# Mutating a minibinder against a Legionella HPt domain-containing protein

Target, the HPt domain-containing protein from Legionella: MTNSSTPNPSKNAQIFVPEEDLPANEEDLFKLSSFLILDTSEAIKFTLTEDMLAETLTLMLDSLSDEVTKMKQFHAQGDWEKTQAMAHKIKGGCVYVGTIRMKMACQYFERYWKAGHTDLLEKLYQQVLDTIEESIILIEKWRNNKQNS

Starting binder: MSSWEEVTKLFEKLFEKLEKAGYKEEAEKASKAYEEAKENREFGDVFNLLVVLQYLKKELEKKGFDELAKEIIEFLKEFLKAIKKSR

Co-folded model of the target and the binder:
């Protein structure tokens, strides 16, 4: 009853109540335009300065290059589990750096797979890639403007 | 241009102050996260440390430990410099 010493082995297959973090309508999985690509005002509350945010985003972009490469490799191997695990890893970094749209793209892909759905996995995967690319472009634009100030 | 030795000394000072303030469990969680981020240097481990310390910073601010919360931020600045340099 008291197993607080093990923070959950997490590798066990579990079937849970089907409460989902997915939109009720499947078409809403692809309506990401309402989410900011980069919310610097919230991210700065975490990092306290624009310089620290710029450093954190630089670190994320460097890591993201390797993570996207691995995600594409797993996808090419047909391994959806490892593909979505990379999206889950990418999502984990988005909350405090303000990359909200990329977070939501990764979340929708991951949750769709975890719910056992398959029909839209390829489309959701491509949305993750597209949103990452869009986010990188905007982040680089933001950093360049700060370096010029 | 922080070295890992300097960053670890900053963390050790922060750890002791957190213990004195009654946050021993949180300090130990932060210590484990710091060691994993330092050893692995992957963004996920680095980010986990950021999350742990930022959550603790907000709790400290709620309790009026503003100076200790500022020390968390100063540690994170040096930590991120060291991570950037090691890539």
């Amino acid at each position: 009853m008291t197993n607080s010493s093990t923070p959950n082995p997490s590798k066990n297959a579990q079937i849970f109540v089907p409460e989902e973090d997915l939109p009720a309508n499947e078409e809403d999985l692809f309506k990401l335009s309402s989410f900011l690509i980069l919310d610097t005002s919230e991210a700065i509350k975490f990092t306290l300065t624009e310089d620290m945010l710029a450093e954190t985003l630089t670190l994320m972009l460097d890591s993201l290059s390797d993570e996207v490469t691995k995600m594409k490799q797993f996808h090419a191997q047909g391994d959806w589990e490892k593909t979505q695990a990379m999206a889950h890893k990418i999502k984990g970094g988005c909350v405090y750096v303000g990359t909200i749209r990329m977070k939501m793209a990764c979340q929708y892909f991951e949750r769709y797979w975890k719910a056992g759905h398959t029909d839209l996995l390829e489309k959701l995967y491509q949305q993750v890639l597209d949103t990452i690319e869009e986010s990188i472009i905007l982040i680089e634009k933001w950093r360049n403007n700060k370096q010029n100030s | 241009m922080s070295s890992w030795e300097e960053v670890t000394k900053l963390f050790e000072k922060l750890f002791e102050k957190l213990e004195k303030a009654g946050y021993k469990e949180e300090a130990e969680k932060a210590s484990k996260a710091y060691e994993e981020a330092k050893e692995n240097r992957e963004f996920g481990d680095v980010f986990n440390l950021l999350v742990v310390l930022q959550y603790l910073k907000k709790e400290l601010e709620k309790k009026g430990f503003d100076e200790l919360a500022k020390e968390i931020i100063e540690f994170l600045k040096e930590f991120l410099k060291a991570i950037k340099k090691s890539r």

Nothing here was measured; every structure and every effect on binding is a prediction.

## Binder helix 3 and the target's Phe46

The first mutant changed binder glutamate 42 to arginine, glutamine 54 to leucine and arginine 87 to glutamine. Glu42 had no steady contact, Gln54 lay against target Phe46, and Arg87 touched target Leu59 and formed a salt bridge with Asp62. The complex was predicted to be less stable. No reliable pose emerged, though losing the salt bridge may have contributed.

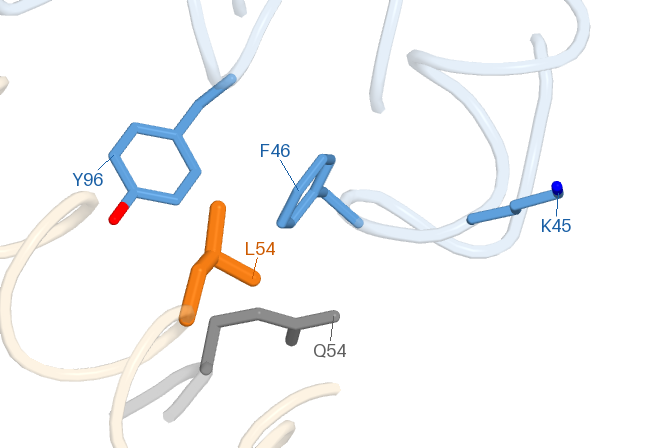
Glutamine 54 to leucine near target Lys45, Phe46 and Tyr96, with the old side chain gray, the new orange and the target's residues blue. In every panel, a dashed line is a polar contact in that particular model; the text follows the consensus of the predictions, so the two can differ.

Next came leucine 50 to isoleucine, glutamine 54 to arginine and arginine 87 to isoleucine. Leu50, like Gln54, had rested on target Phe46, while Arg87 paired with Asp62. Predicted binding dropped. The pose was again uncertain, and both mutants had replaced Gln54 and Arg87, making either a suspect.

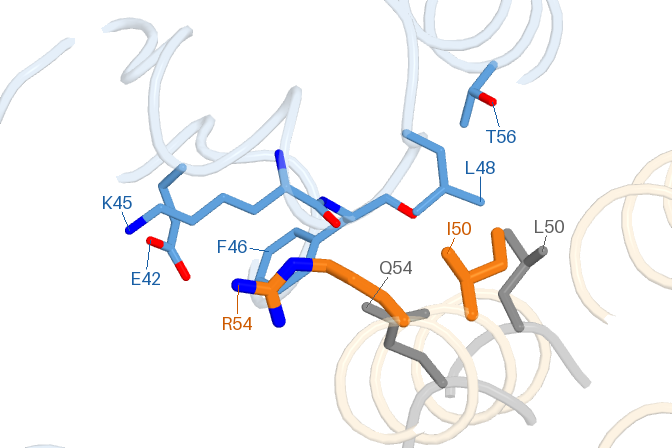
Glutamine 54 to arginine and leucine 50 to isoleucine near target Phe46 and Leu48.

Leucine 50 to methionine and lysine 77 to leucine altered residues touching target Phe46 and Met52, respectively. This mutant was predicted to bind about as well as the start and was not kept. Met50 reached target Phe46, Met52 and Thr56, but Leu77 made no steady contact and binder Lys84 left target Glu55. Gains and losses perhaps cancelled.

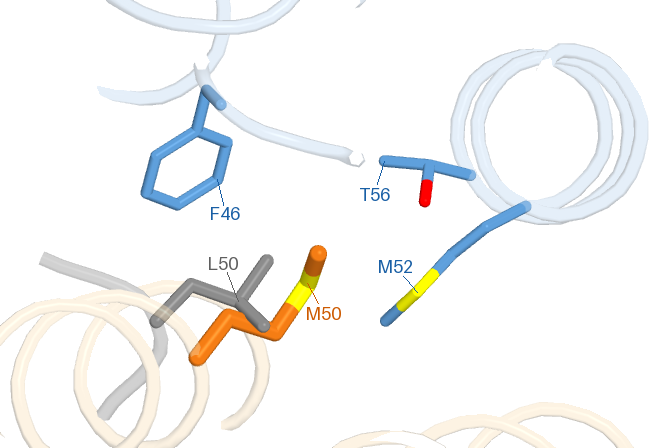
Leucine 50 to methionine near target Phe46, Met52 and Thr56.

Another mutant combined phenylalanine 43 to leucine, leucine 50 to aspartate and glutamine 54 to tyrosine. Phe43 had covered target Leu59, Met60, Ser63 and Gly93; the others flanked Phe46. The prediction was reduced binding, with no dependable pose. Removing a ring and placing a charge beside a hydrophobic side chain were both plausible costs.

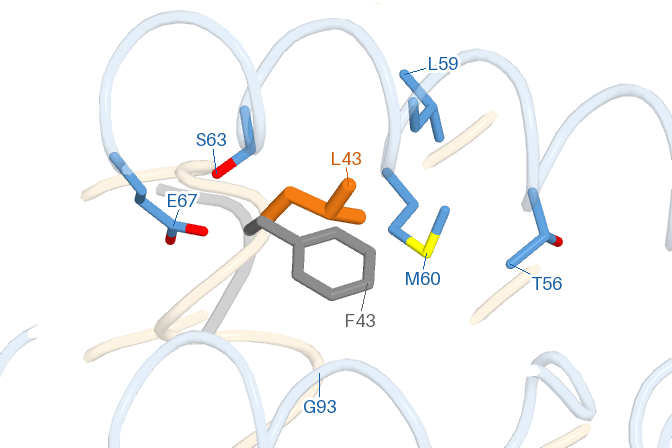
Phenylalanine 43 to leucine near target Leu59, Met60, Ser63 and Gly93.

## Helices 3 and 4, from the target's Tyr96 to Met52

Lysine 38 to valine, phenylalanine 47 to isoleucine and tyrosine 55 to aspartate came together. Only Phe47 had steadily touched the target, at Gly92, Gly93 and Tyr96. The binder was predicted to hold more tightly, and this became the working design. Ile47 retained just Tyr96, binder Val51 gained target Phe46, and Val38 and Asp55 made no steady contact. A smaller residue 47 may have let the helix settle, but no mutation was tested alone.

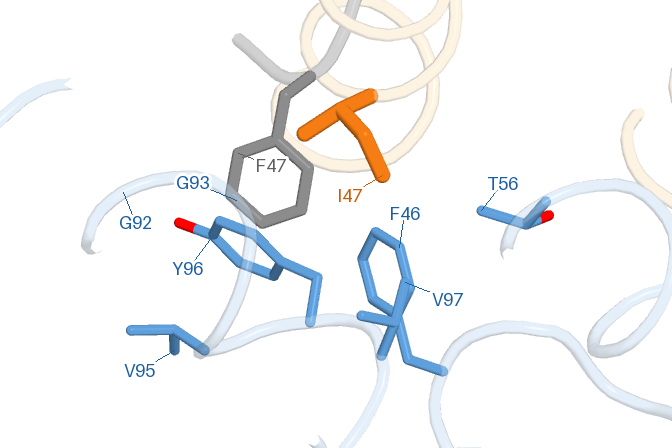
Phenylalanine 47 to isoleucine near target Gly92, Gly93 and Tyr96.

The next mutant carried phenylalanine 43 to tryptophan, leucine 76 to glycine and leucine 80 to glycine. Phe43 now spanned target Thr56, Leu59, Met60, Ser63, Gly93 and Val97; Leu76 grazed Leu48, and Leu80 leaned on Met52. The modelled complex was less stable than the working design's. Trp43 hydrogen-bonded to target Ser63 but lost Thr56 and Val97, and both glycines only brushed the target. Glycine also favors unfolding, so helix 4 may have suffered.

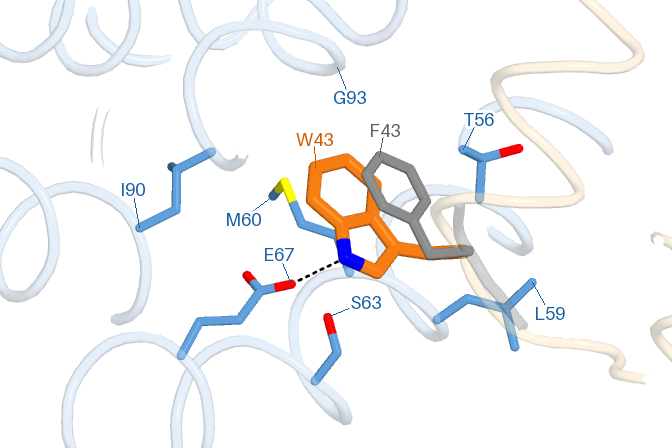
Phenylalanine 43 to tryptophan near target Leu59, Met60, Ser63 and Gly93.

Valine 51 to alanine, lysine 84 to glutamate and arginine 87 to proline followed. Val51 had touched target Phe46 and Tyr96, Lys84 met Glu55, and Arg87 touched Thr58 and paired with Asp62. Computed binding fell. Ala51 kept only Tyr96, Glu84 sat against the like-charged target Glu55, and Pro87 had no steady partner. Poorer packing and charge matching could both have mattered.

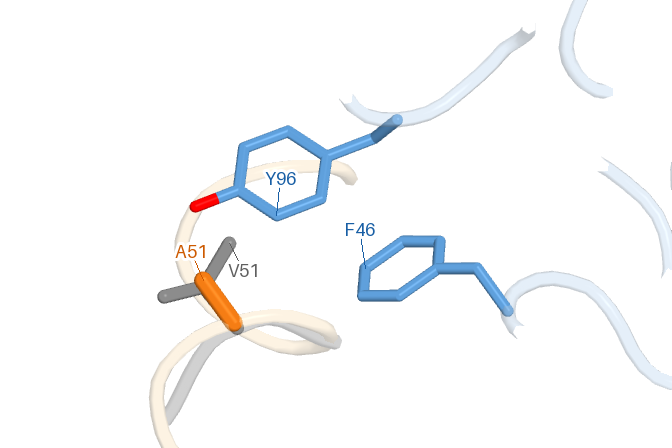
Valine 51 to alanine near target Phe46 and Tyr96.

Then came glutamine 54 to aspartate, lysine 77 to alanine and leucine 80 to lysine. Gln54 lay on target Phe46 and hydrogen-bonded to its backbone, Lys77 touched Leu48, and Leu80 touched Met52. The mutant was predicted to be far less able to bind, and could not be placed reliably. Aspartate lacks glutamine's hydrogen-bond donor, and lysine probably suited Met52 poorly.

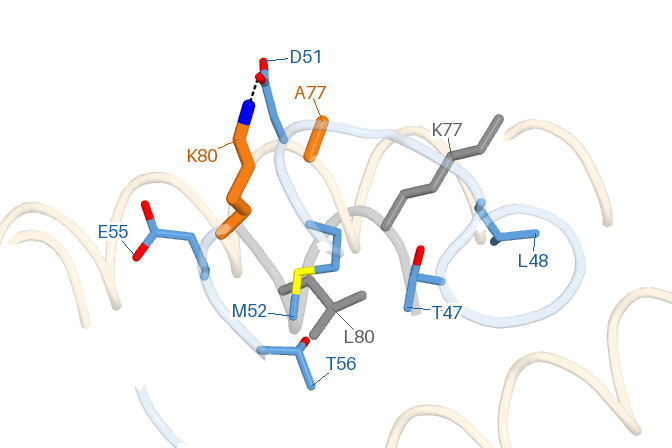
Leucine 80 to lysine and lysine 77 to alanine near target Leu48 and Met52.

## Binder positions 43 and 80

Phenylalanine 43 to isoleucine and leucine 80 to isoleucine changed the ring on the target's Leu59–Gly93 patch and the side chain on its Met52. The computed verdict was weaker binding. No trustworthy pose was found, but isoleucine may have been unable to cover the patch as a flat ring did.

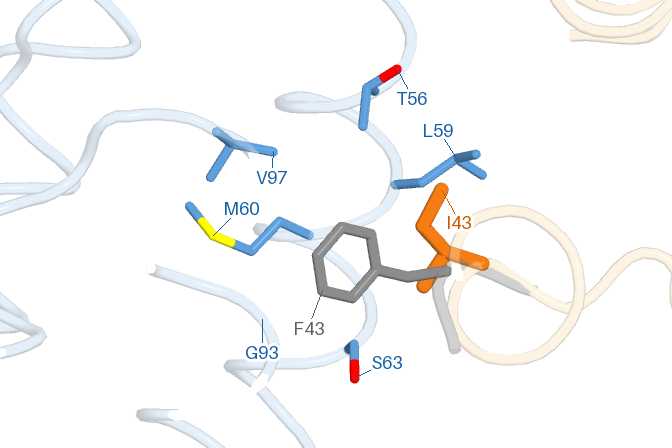
Phenylalanine 43 to isoleucine, laid onto the earlier design's pose, near target Leu59, Met60 and Gly93.

The same sites, with the same contacts, then received phenylalanine 43 to tyrosine and leucine 80 to valine. Tighter binding was predicted, and both mutations entered the working design. Tyr43 kept most of the patch and hydrogen-bonded to the backbone of target Gly93, while Val80 touched target Asp51, Met52 and Glu55. Tyrosine seemed to add a polar anchor while preserving the ring's fit, though valine may have shared the credit.

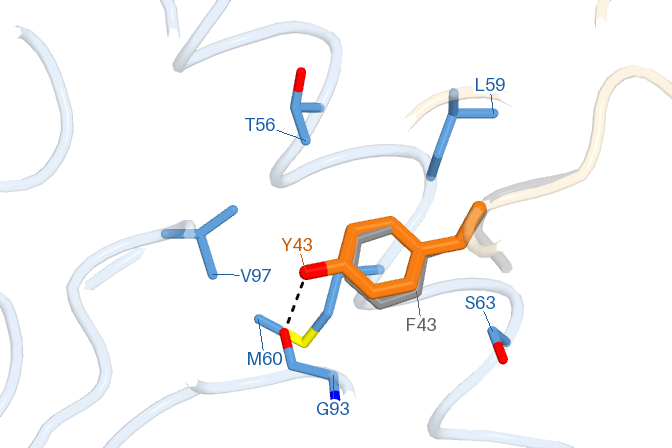
Phenylalanine 43 to tyrosine near target Leu59, Met60, Gly93 and Val97.

## Around the target's Tyr96, Leu48 and Glu55

Valine 51 to isoleucine was joined by lysine 57 to isoleucine and phenylalanine 79 to asparagine. Val51 touched target Phe46 and Tyr96, Lys57 had no steady partner, and Phe79 lay on Met52. The complex was expected to be less stable. Ile51 kept both partners and Ile57 skimmed target Leu48, but Asn79 lost Met52, possibly the main cost.

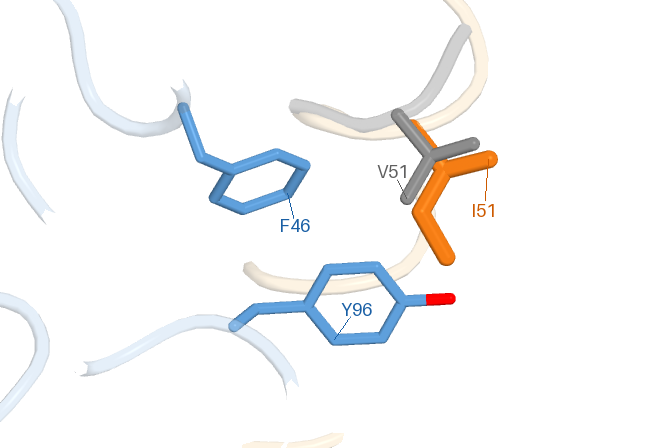
Valine 51 to isoleucine near target Phe46 and Tyr96.

Isoleucine 47 to leucine and lysine 58 to tyrosine replaced a residue on target Tyr96 and one without steady contact. Modelled binding declined. Leu47 traded Tyr96 for Gly93, Tyr58 found no partner, and binder Tyr43 exchanged target Val97 for Ser63. Since leucine and isoleucine are isomers, shape at 47 probably mattered.

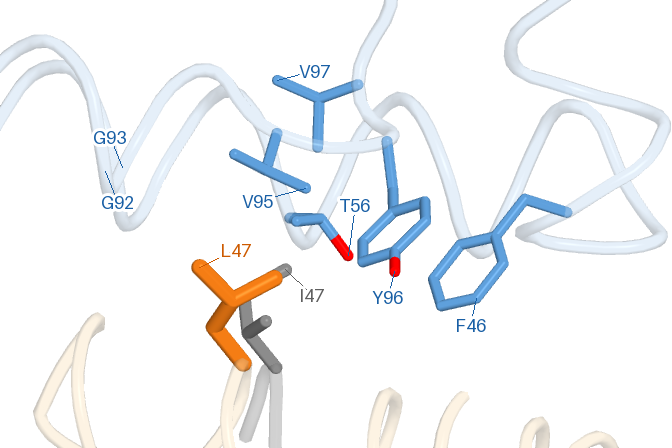
Isoleucine 47 to leucine near target Gly93 and Tyr96.

Tyrosine 43 to leucine came with isoleucine 73 to phenylalanine and isoleucine 83 to valine. Tyr43 covered its patch and bonded to target Gly93, whereas Ile73 and Ile83 only grazed Leu48 and Glu55. Predictions left this mutant much less able to bind, without a credible pose. Losing both ring and hydroxyl at 43 was the likeliest cause.

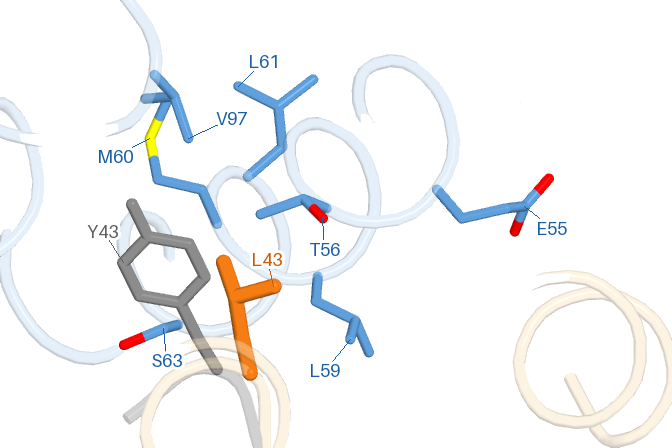
Tyrosine 43 to leucine, laid onto the earlier design's pose, near target Leu59, Met60 and Val97.

Valine 51 to glutamine and isoleucine 73 to alanine altered the contact with target Phe46 and Tyr96 and a light touch on Leu48. The forecast was reduced binding. Gln51 hydrogen-bonded to Tyr96 but left Phe46, while Ala73 still brushed Leu48. The new bond apparently did not repay the lost hydrophobic packing.

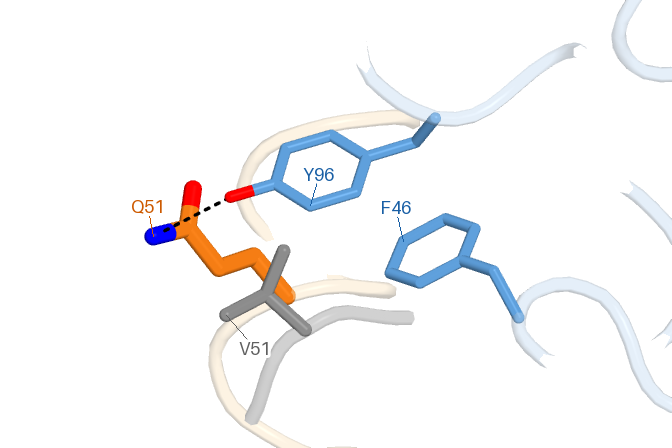
Valine 51 to glutamine near target Phe46 and Tyr96.

Lysine 57 to tyrosine and lysine 84 to arginine changed a residue with no steady contact and one resting on target Glu55. The binder was predicted to hold far more tightly, and became the working design. Arg84 formed salt bridges with target Asp51 and Glu55, and Tyr57 joined binder Ile73 and Leu76 on target Leu48. Arginine's broad charged tip can span neighboring acids, so both charge pairing and packing may have helped.

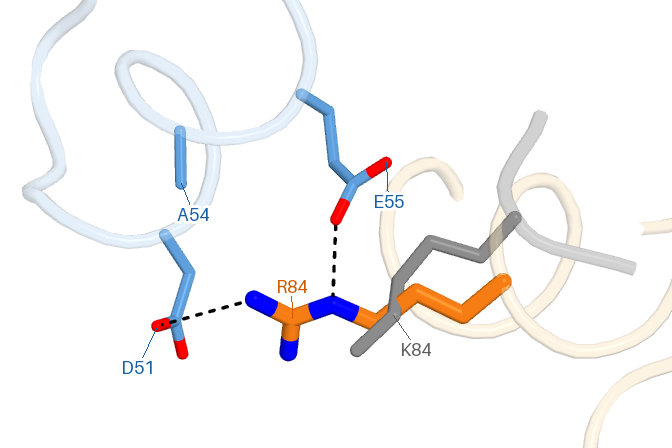
Lysine 84 to arginine near target Asp51, Ala54 and Glu55.

Valine 51 to tyrosine and lysine 77 to leucine replaced the residue on target Phe46 and Tyr96 and one now lacking steady contact. The predicted complex was far less stable. Tyr51 kept only Phe46, Leu77 met target Met52, and the binder shifted, with Tyr43, Leu76 and Phe79 losing target Val97, Leu48 and Met52, respectively. Leu77 had appeared earlier without net harm, pointing to excess bulk at 51.

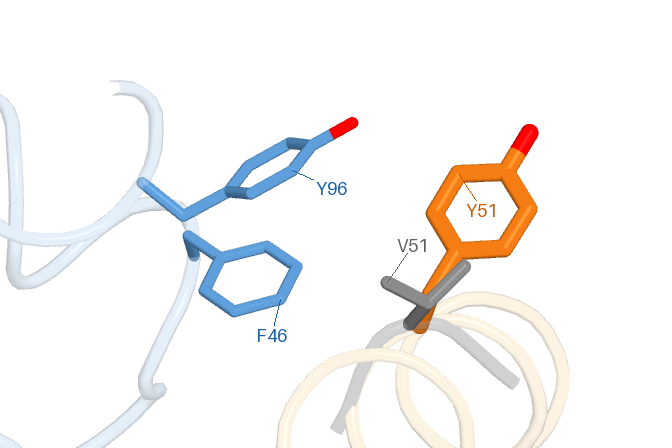
Valine 51 to tyrosine near target Phe46 and Tyr96.

## The whole interface

The best design carried Val38, Tyr43, Ile47, Asp55, Tyr57, Val80 and Arg84. It had a confidently modelled interface and was predicted to bind far better than the start.

Final binder: MSSWEEVTKLFEKLFEKLEKAGYKEEAEKASKAYEEAVENREYGDVINLLVVLQDLYKELEKKGFDELAKEIIEFLKEFVKAIRKSR

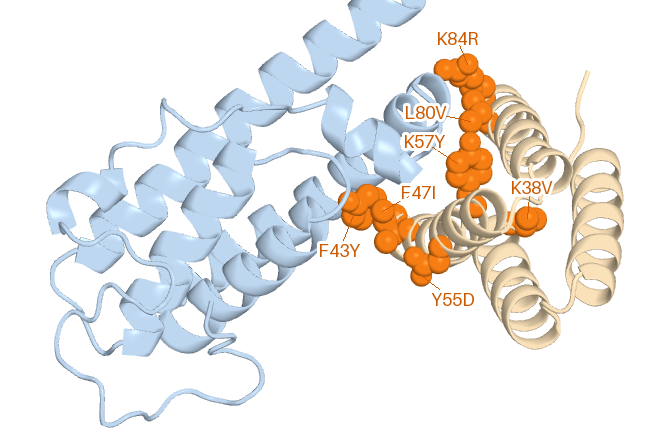
The final complex, with the target pale blue, the binder pale orange and side chains differing from the start as orange spheres.

The predictions favored a ring at binder position 43, preferably tyrosine, covering target Leu59, Met60 and Val97 and bonding to Gly93's backbone. Target Phe46 and Tyr96 suited compact, branched Ile47 and Val51, with Leu50 and Gln54 also on Phe46 and Gln54 finally bonding to Lys45's backbone. Target Leu48 and Met52 took hydrophobic cover from Tyr57, Ile73, Leu76, Phe79 and Val80, and the acidic Asp51 and Glu55 favored Arg84, with Arg87 also pairing with Glu55.

The predictions discouraged aliphatic residues at 43, leucine at 47, replacing Val51, Gln54 or Arg87, glycines in helix 4 and an acid at 84. Because mutations always came in groups, each of these preferences remained an inference.